# Fitting a minibinder to a nucleotidyltransferase

The target is a nucleotidyltransferase, or possibly one domain of it: MTEESRWILRFKNFEKSYMFFKKIVDREDFSNIEIAALIKSFEFTYEIAWKTVKDYLEEQGLPIKFPREAIKEGFRTEIIRDGQTWMQMLEKINELAHTYSEEIADDSVDLIKNKFYPAITQVYQYFKDRCE

The starting design is an 85-residue minibinder: SIEKYLELLKKISELEDIVLDMDDDDEDVDEEEIDARIVEAEALLQPPSDEEEDPEERRIRELLQELLSPAIEAIESALEEREES

The two are predicted to dock like this:
Amino acid sequence: MTEESRWILRFKNFEKSYMFFKKIVDREDFSNIEIAALIKSFEFTYEIAWKTVKDYLEEQGLPIKFPREAIKEGFRTEIIRDGQTWMQMLEKINELAHTYSEEIADDSVDLIKNKFYPAITQVYQYFKDRCE
Amino acid sequence: SIEKYLELLKKISELEDIVLDMDDDDEDVDEEEIDARIVEAEALLQPPSDEEEDPEERRIRELLQELLSPAIEAIESALEEREES
């Protein structure tokens, strides 16, 4: 048996996180704690996703350590089709870590559902096609 | 008892941070501490035994259980990978 690549092992965790994220994004009505759960699901899925991109690029010979690098190289190599949205995700996560409030969380729901989720989905599909 | 679920959400976030930090270096991992944190989170998921849970509390509890699951699975996968290395 061949050893599985590191990015494939990480992608399996990305897939598990993504499947819950997809399920919660489809909800129509959010209480405050459900909004917090959506945000945590987004953050965790994003973090695993960019690390999957990093692991994939490292296997191709491109050493990556930081999320901005992974997004830039992911865009240059066409793993990430929407580099602007991926940079906006990075900025939103930093905002949520430093200035969390119910108002910021409420404003984030539409952005996560309508902009960030499709951008993450595109990258998920990129790796899913290559893992099969 | 919304406070119980806010505490659970904090515990889930801490587990997620553990998973994300496991790749940053070849640091030793305290598996007993990780197991204790998982047990604490799962204890907060227990439904009230002596009160009927209203549908909104059940909805929130089930949602948080589903949020916890990928974090636990990612931890287990990361620990298994370290043993195979």

The site is a mostly helical surface where the target's hydrophobic Phe20, Ile24, Ile33, Ala37 and Phe44 lie among charged residues such as Arg10, Lys16, Glu34, Lys40 and Lys51. The binder meets it with its first and third helices.

Every structure and outcome here is computed, and none has been checked by experiment. Each mutant is made from, and compared with, the best design so far, called the reference. All changes are in the binder.

## Along the third helix

What happens to predicted binding with Pro70Ala? The proline rests against target Lys16 and Ser17. Very little happens, and the reference stays. Ala70 has no steady partner, and binder Leu67 and Ala74 lose contacts too, so the proline's contribution seems modest.

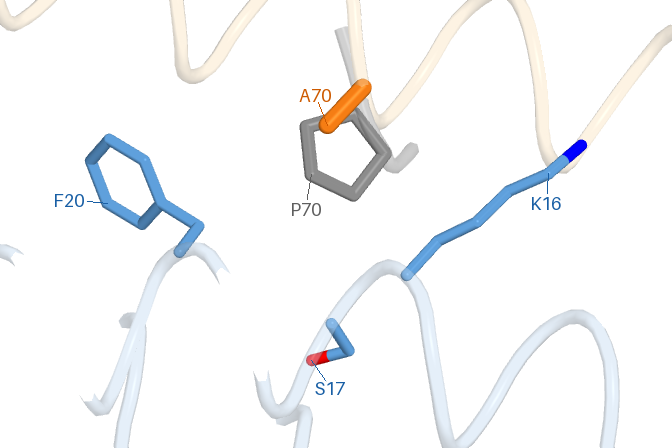
Pro70Ala near target Lys16, Ser17 and Phe20, with the old side chain gray, the new one orange and target residues blue. These views use one predicted model apiece and draw its polar contacts as dashes; the description keeps to bonds found in a majority of the models.

Does Leu63Ala disrupt the modelled association? This leucine nestles among target Phe20, Ile24, Glu34 and Ala37. Yes, severely: the mutant cannot be placed on the target with confidence. Alanine is probably too short to fill this largely hydrophobic hollow.

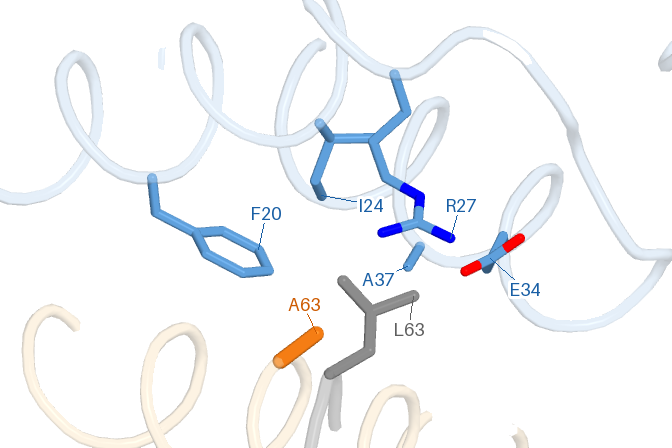
Leu63Ala beside target Phe20, Ile24, Arg27, Glu34 and Ala37.

Which is predicted to bind more strongly, Leu64Val or the reference? Leu64 only grazes target Ile33 and Ala37. The reference wins by a wide margin, and the mutant finds no reliable binding mode. Such light contacts don't explain the loss. Valine, shorter and less comfortable in a helix, may unsettle the binder itself.

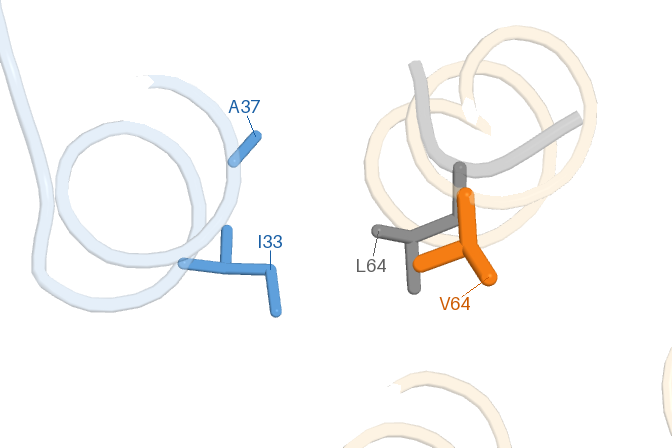
Leu64Val beside target Ile33 and Ala37.

How does predicted binding respond to Ser77Asp+Glu83Arg? Ser77 brushes target Asn13, while Glu83 has no lasting contact. It improves, and this mutant becomes the reference. Asp77 forms a hydrogen bond with Asn13 and brings a negative charge near target Lys16. That is a plausible source of the gain, since Arg83 stays off the target, but neither change is tested alone.

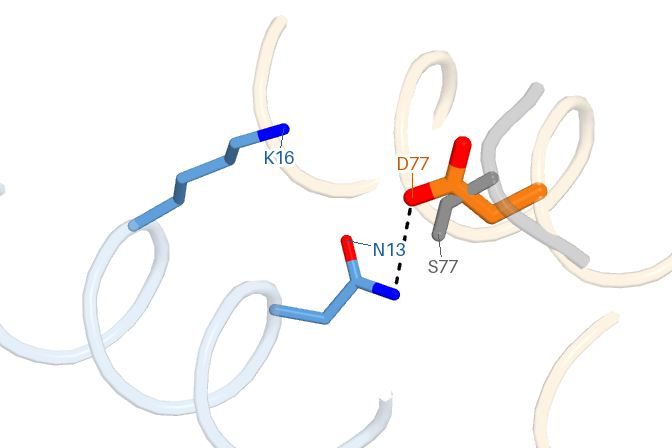
Ser77Asp beside target Asn13 and Lys16.

## Around the target's Phe44

Does Glu52Pro+Ala71Met interfere with the predicted association? Glu52 sits in a loop with no regular target partner, and Ala71 touches target Phe44. No, association is about the same, so the reference stands. Pro52 is also unengaged, and Met71 meets the same ring as the alanine. The extra length seems to be accommodated without adding much.

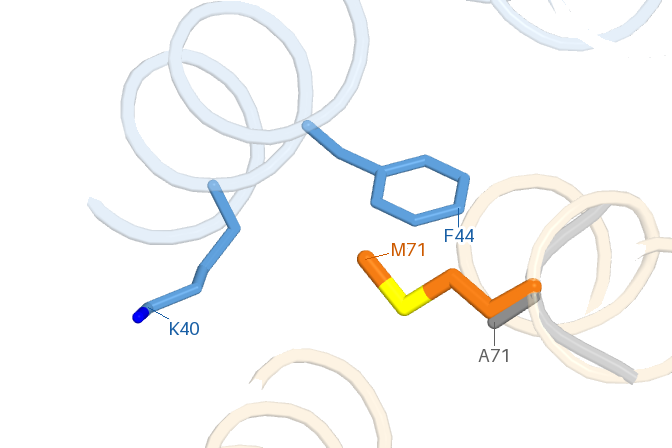
Ala71Met beside target Lys40 and Phe44.

How does Glu16Arg+Leu67Val+Ala71Trp+Glu84Leu rank against the reference? Glu16 and Ala71 contact target Phe44, Leu67 lies against target Phe20, Ala37 and Ser41, and Glu84 skims target Met1. The reference is predicted to bind far more strongly, and the mutant's placement is uncertain. Shrinking Leu67 could leave a gap, and tryptophan could crowd Phe44, but the effects can't be separated.

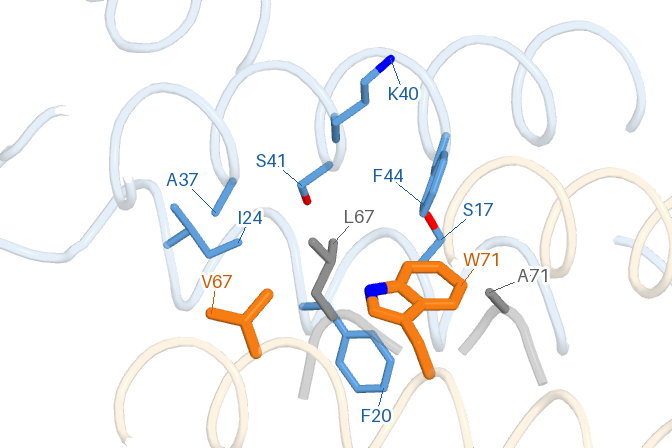
Leu67Val and Ala71Trp with target Phe20, Ala37, Ser41, Phe44 and their neighbors.

What should we expect of binding with Glu16Met? The glutamate lies against target Phe44. Predicted binding improves, and Met16 joins Asp77 and Arg83 in the new reference. Methionine keeps the same partner, with small contact shifts elsewhere on the first helix. A flexible, nonpolar side chain probably suits the aromatic ring better than a carboxylate, which is costly to shield from water.

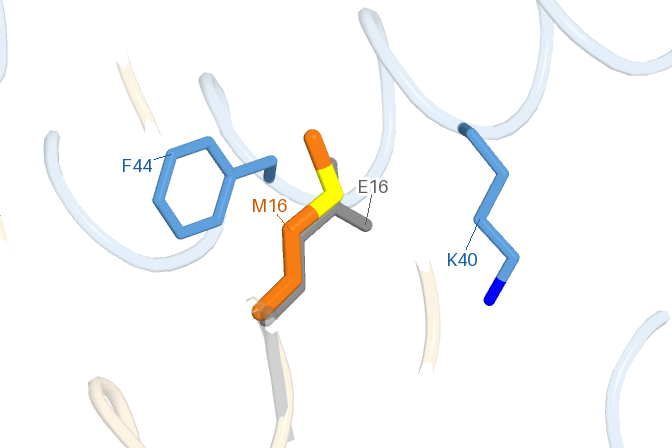
Glu16Met beside target Lys40 and Phe44.

## Near the target's Ile33 and Asn13

Does Leu6Gln+Leu64Val+Glu66Gly+Ala74Arg upset the modelled complex? On the target, Leu6 touches Ile33, Leu64 grazes Ile33 and Ala37, Glu66 meets Phe20 and forms a salt bridge with Lys23, and Ala74 touches Asn13. Yes, badly, with no dependable arrangement left. Leu64Val was very damaging alone and may be enough here, so we learn little about the other changes.

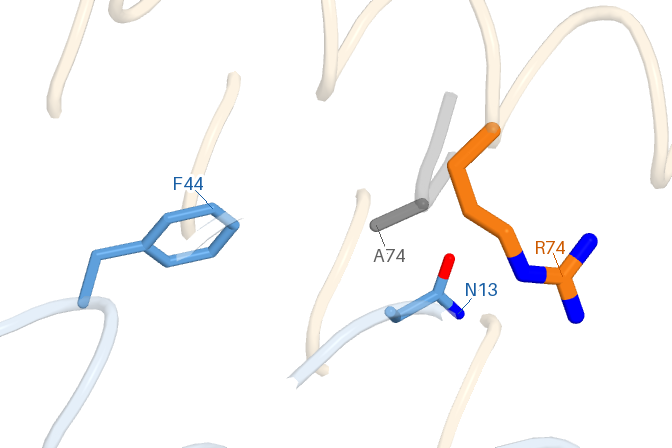
Ala74Arg beside target Asn13 and Phe44.

Which has the stronger predicted binding, Ile60Thr or the reference? Ile60 sits against target Ile33 and Glu34. The reference does, by far. Thr60 keeps only Ile33, and the binder shifts, giving up its hydrogen bonds to target Lys40 and Lys51. In this background, the smaller, more polar side chain seems less able to hold the helices in place.

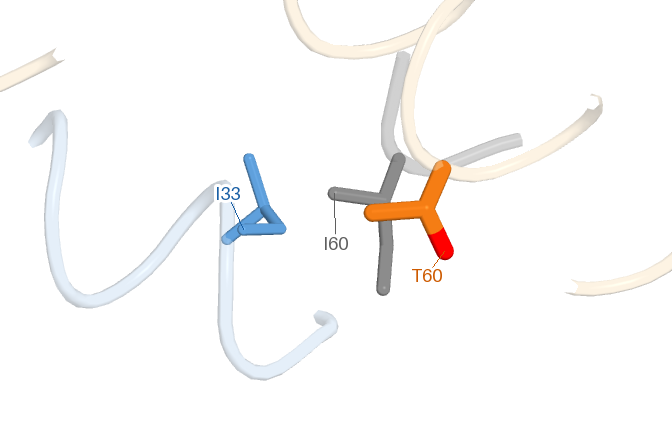
Ile60Thr beside target Ile33, with the old binder laid onto the new pose.

## Where both helices meet Phe44

What does Ala71Leu do to predicted binding? In the current reference, Ala71 only just reaches target Phe44. Binding gets weaker. Leu71 makes fuller contact with the ring, but binder Leu67 slips from target Ala37 and Ser41, and binder Asp77 loses its hydrogen bond to target Asn13. Branched leucine may nudge the helix where flexible methionine, tolerated earlier, could adapt.

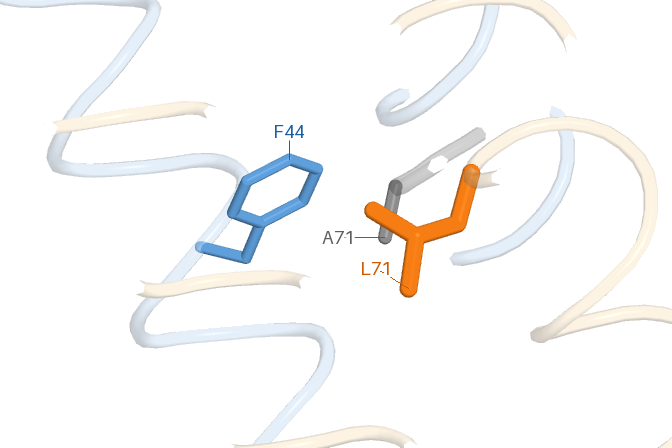
Ala71Leu beside target Phe44.

Is the predicted association disrupted by Tyr5Val+Met16Asp? Tyr5 lightly touches target Ile33, and Met16 leans on target Phe44. Yes, greatly, and no convincing complex emerges. A short, charged side chain beside the ring would fit poorly, given that methionine outdid glutamate there, though losing the tyrosine may matter too.

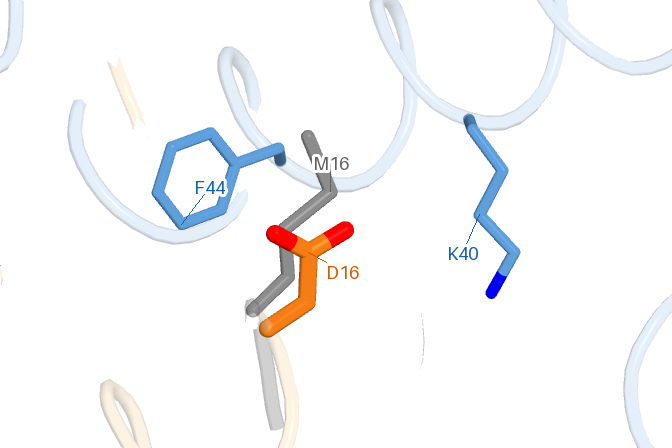
Met16Asp beside target Lys40 and Phe44, with the mutant laid onto the earlier design's pose.

Does Leu20Arg or the reference rank higher? Leu20 contacts target Phe44 and Glu47 and has a backbone hydrogen bond with target Lys51. Neither does: they look equivalent in the prediction, and the leucine stays. Arg20 gives up Phe44 but keeps the other partners, while binder Asp77 loses its salt bridge to target Lys16. Arginine's long stem may partly stand in for leucine, and a backbone bond needs no particular side chain.

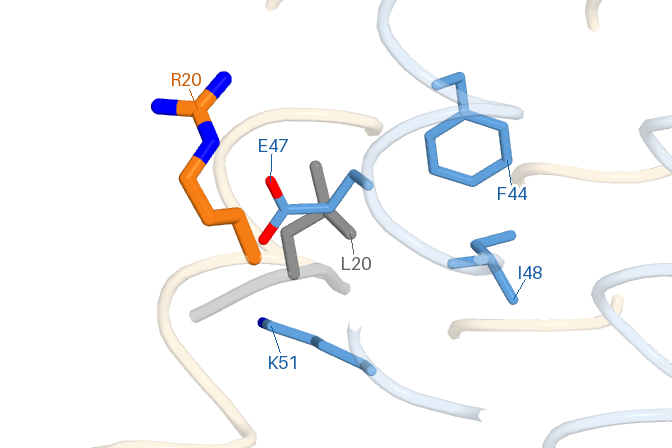
Leu20Arg beside target Phe44, Glu47, Ile48 and Lys51.

## Across the Phe20 face and its rim

Where does Leu64Phe+Glu66Gln+Ala74Val+Glu81Thr take predicted binding? Leu64 brushes target Ile33 and Ala37, Glu66 engages target Phe20 and Lys23, Ala74 meets target Asn13, and Glu81 grazes target Arg6. It gets much weaker. Phe64 presses more fully on its partners, Gln66 drops the salt bridge, Val74 keeps Asn13, and Thr81 skims target Leu9. Binder Leu63 also loses target Phe20, perhaps displaced by the bulky ring next door, although no single change can be blamed.

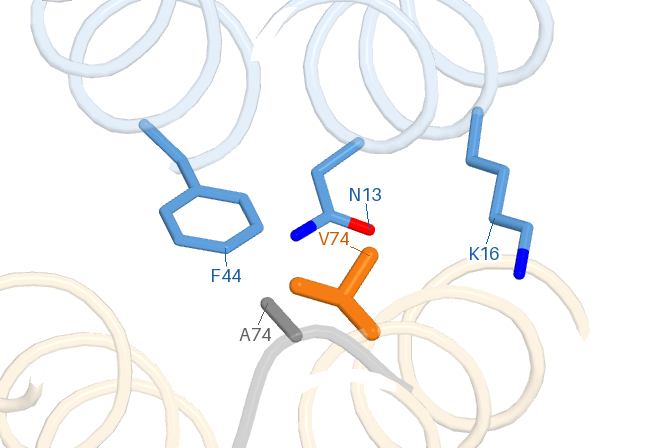
Ala74Val beside target Asn13, Lys16 and Phe44.

Does Leu9Trp+Leu67Asp disturb the computed association? Leu9 touches target Ala36, and Leu67 covers target Phe20, Ala37 and Ser41. Yes, drastically, leaving no trustworthy model of the complex. Aspartate would bury a charge in a mostly nonpolar patch, and tryptophan may be too large for its spot. Either could be responsible.

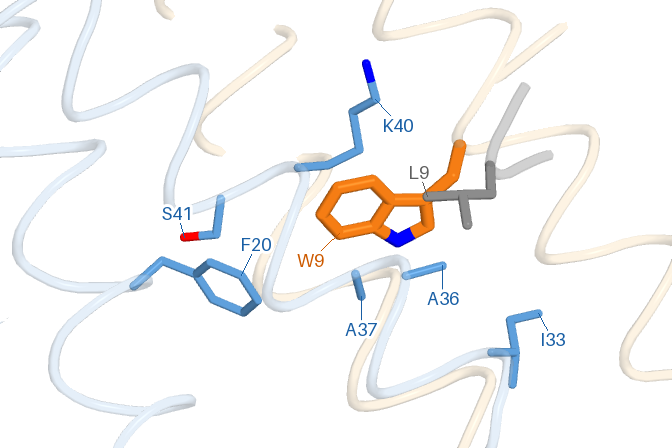
Leu9Trp near target Ile33, Ala36, Ala37 and Lys40, with the mutant laid onto the earlier design's pose.

Which should bind more tightly, Glu56His+Ala71Leu or the reference? Glu56 is in faint contact with target Ser31, as Ala71 is with target Phe44. The prediction favors the reference. His56 merely brushes target Ser31 and Glu34, Leu71 presses on Phe44, and binder Asp77 again loses its bond to target Asn13. This resembles Ala71Leu alone, suggesting the histidine makes little difference.

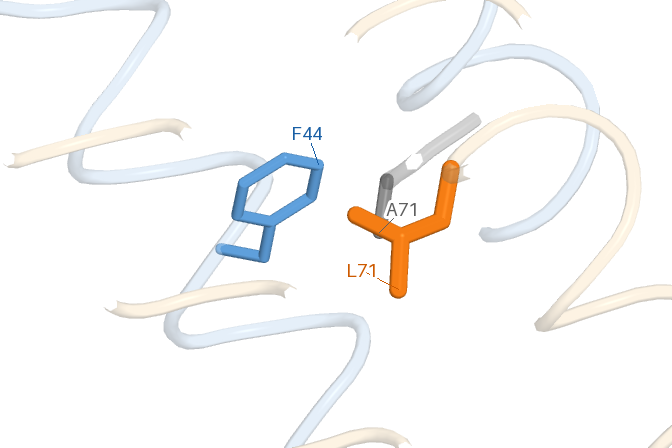
Ala71Leu beside target Phe44, in the mutant that also carries Glu56His.

What becomes of predicted binding with Leu20Gln+Leu67Ile+Glu73Asn+Asp77Pro? Leu20 meets target Phe44, Glu47 and Lys51, and Leu67 meets target Phe20, Ala37 and Ser41. Glu73 and Asp77 form salt bridges with target Lys16, and Asp77 also bonds to target Asn13. Binding falls sharply, with no well-defined placement. Removing both acids leaves Lys16 without those partners, and proline may kink the helix, but the causes are tangled.

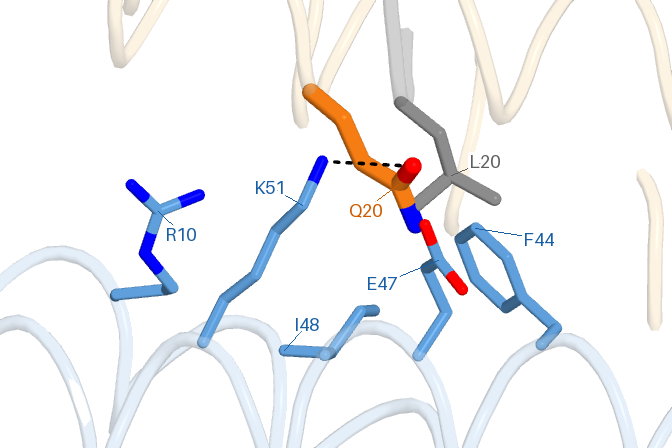
Leu20Gln beside target Arg10, Phe44, Glu47, Ile48 and Lys51.

Does Ile60Thr+Glu66Ala+Ala74Ile+Glu81Arg disrupt the predicted association? Ile60 touches target Ile33 and Glu34, Glu66 engages target Phe20 and Lys23, Ala74 meets target Asn13, and Glu81 grazes target Arg6. No, it promotes association, and this mutant becomes the reference. Thr60 keeps Ile33, Ala66 keeps Phe20, and Arg81 has no steady partner. Ile74 now spans target Asn13 and Phe44.

That added hydrophobic contact may outweigh the loss of several polar ones, including binder Asp77's bond to Asn13, but no mutant isolates it. The contacts don't explain why Ile60Thr, so harmful alone, is accepted in this company.

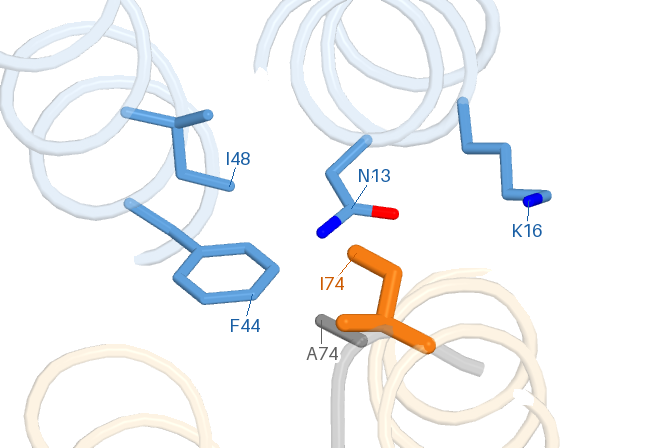
Ala74Ile beside target Asn13, Lys16, Phe44 and Ile48.

## What this target wants

The best design carries Glu16Met+Ile60Thr+Glu66Ala+Ala74Ile+Ser77Asp+Glu81Arg+Glu83Arg. It has a confidently modelled interface and is predicted to bind far better than the start: SIEKYLELLKKISELMDIVLDMDDDDEDVDEEEIDARIVEAEALLQPPSDEEEDPEERRTRELLQALLSPAIEIIEDALERRRES

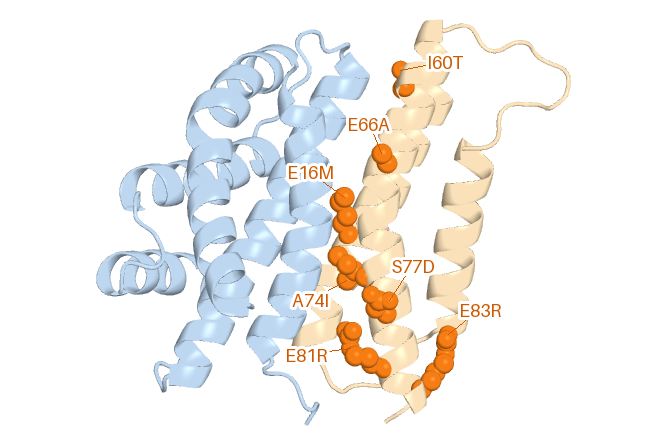
The final complex, with the target pale blue, the binder pale orange and side chains that differ from the start as orange spheres.

The predictions favor leucines in the middle of the binder's third helix. Leu63 fills the space by target Phe20 and Ile24, and Leu64 matters more than its light contacts suggest. Leu67, over target Phe20, Ala37 and Ser41, also looks worth keeping, though it was only ever replaced alongside other changes.

Around target Phe44, they favor nonpolar side chains of the appropriate size: methionine at binder position 16, alanine at 71 and, on less direct evidence, isoleucine at 74. At the polar rim, the best design pairs binder Asp77 with target Lys16, binder Asp23 and Asp24 with target Arg10, and binder Ser13 with target Lys40. Binder positions 20 and 70 show some tolerance.

The predictions argue against shrinking Leu63 or Leu64, placing leucine at 71, or introducing Thr60 on its own. Charge at 16 or 67 also looks risky. Extra bulk seems to help only where it leaves the neighboring contacts seated.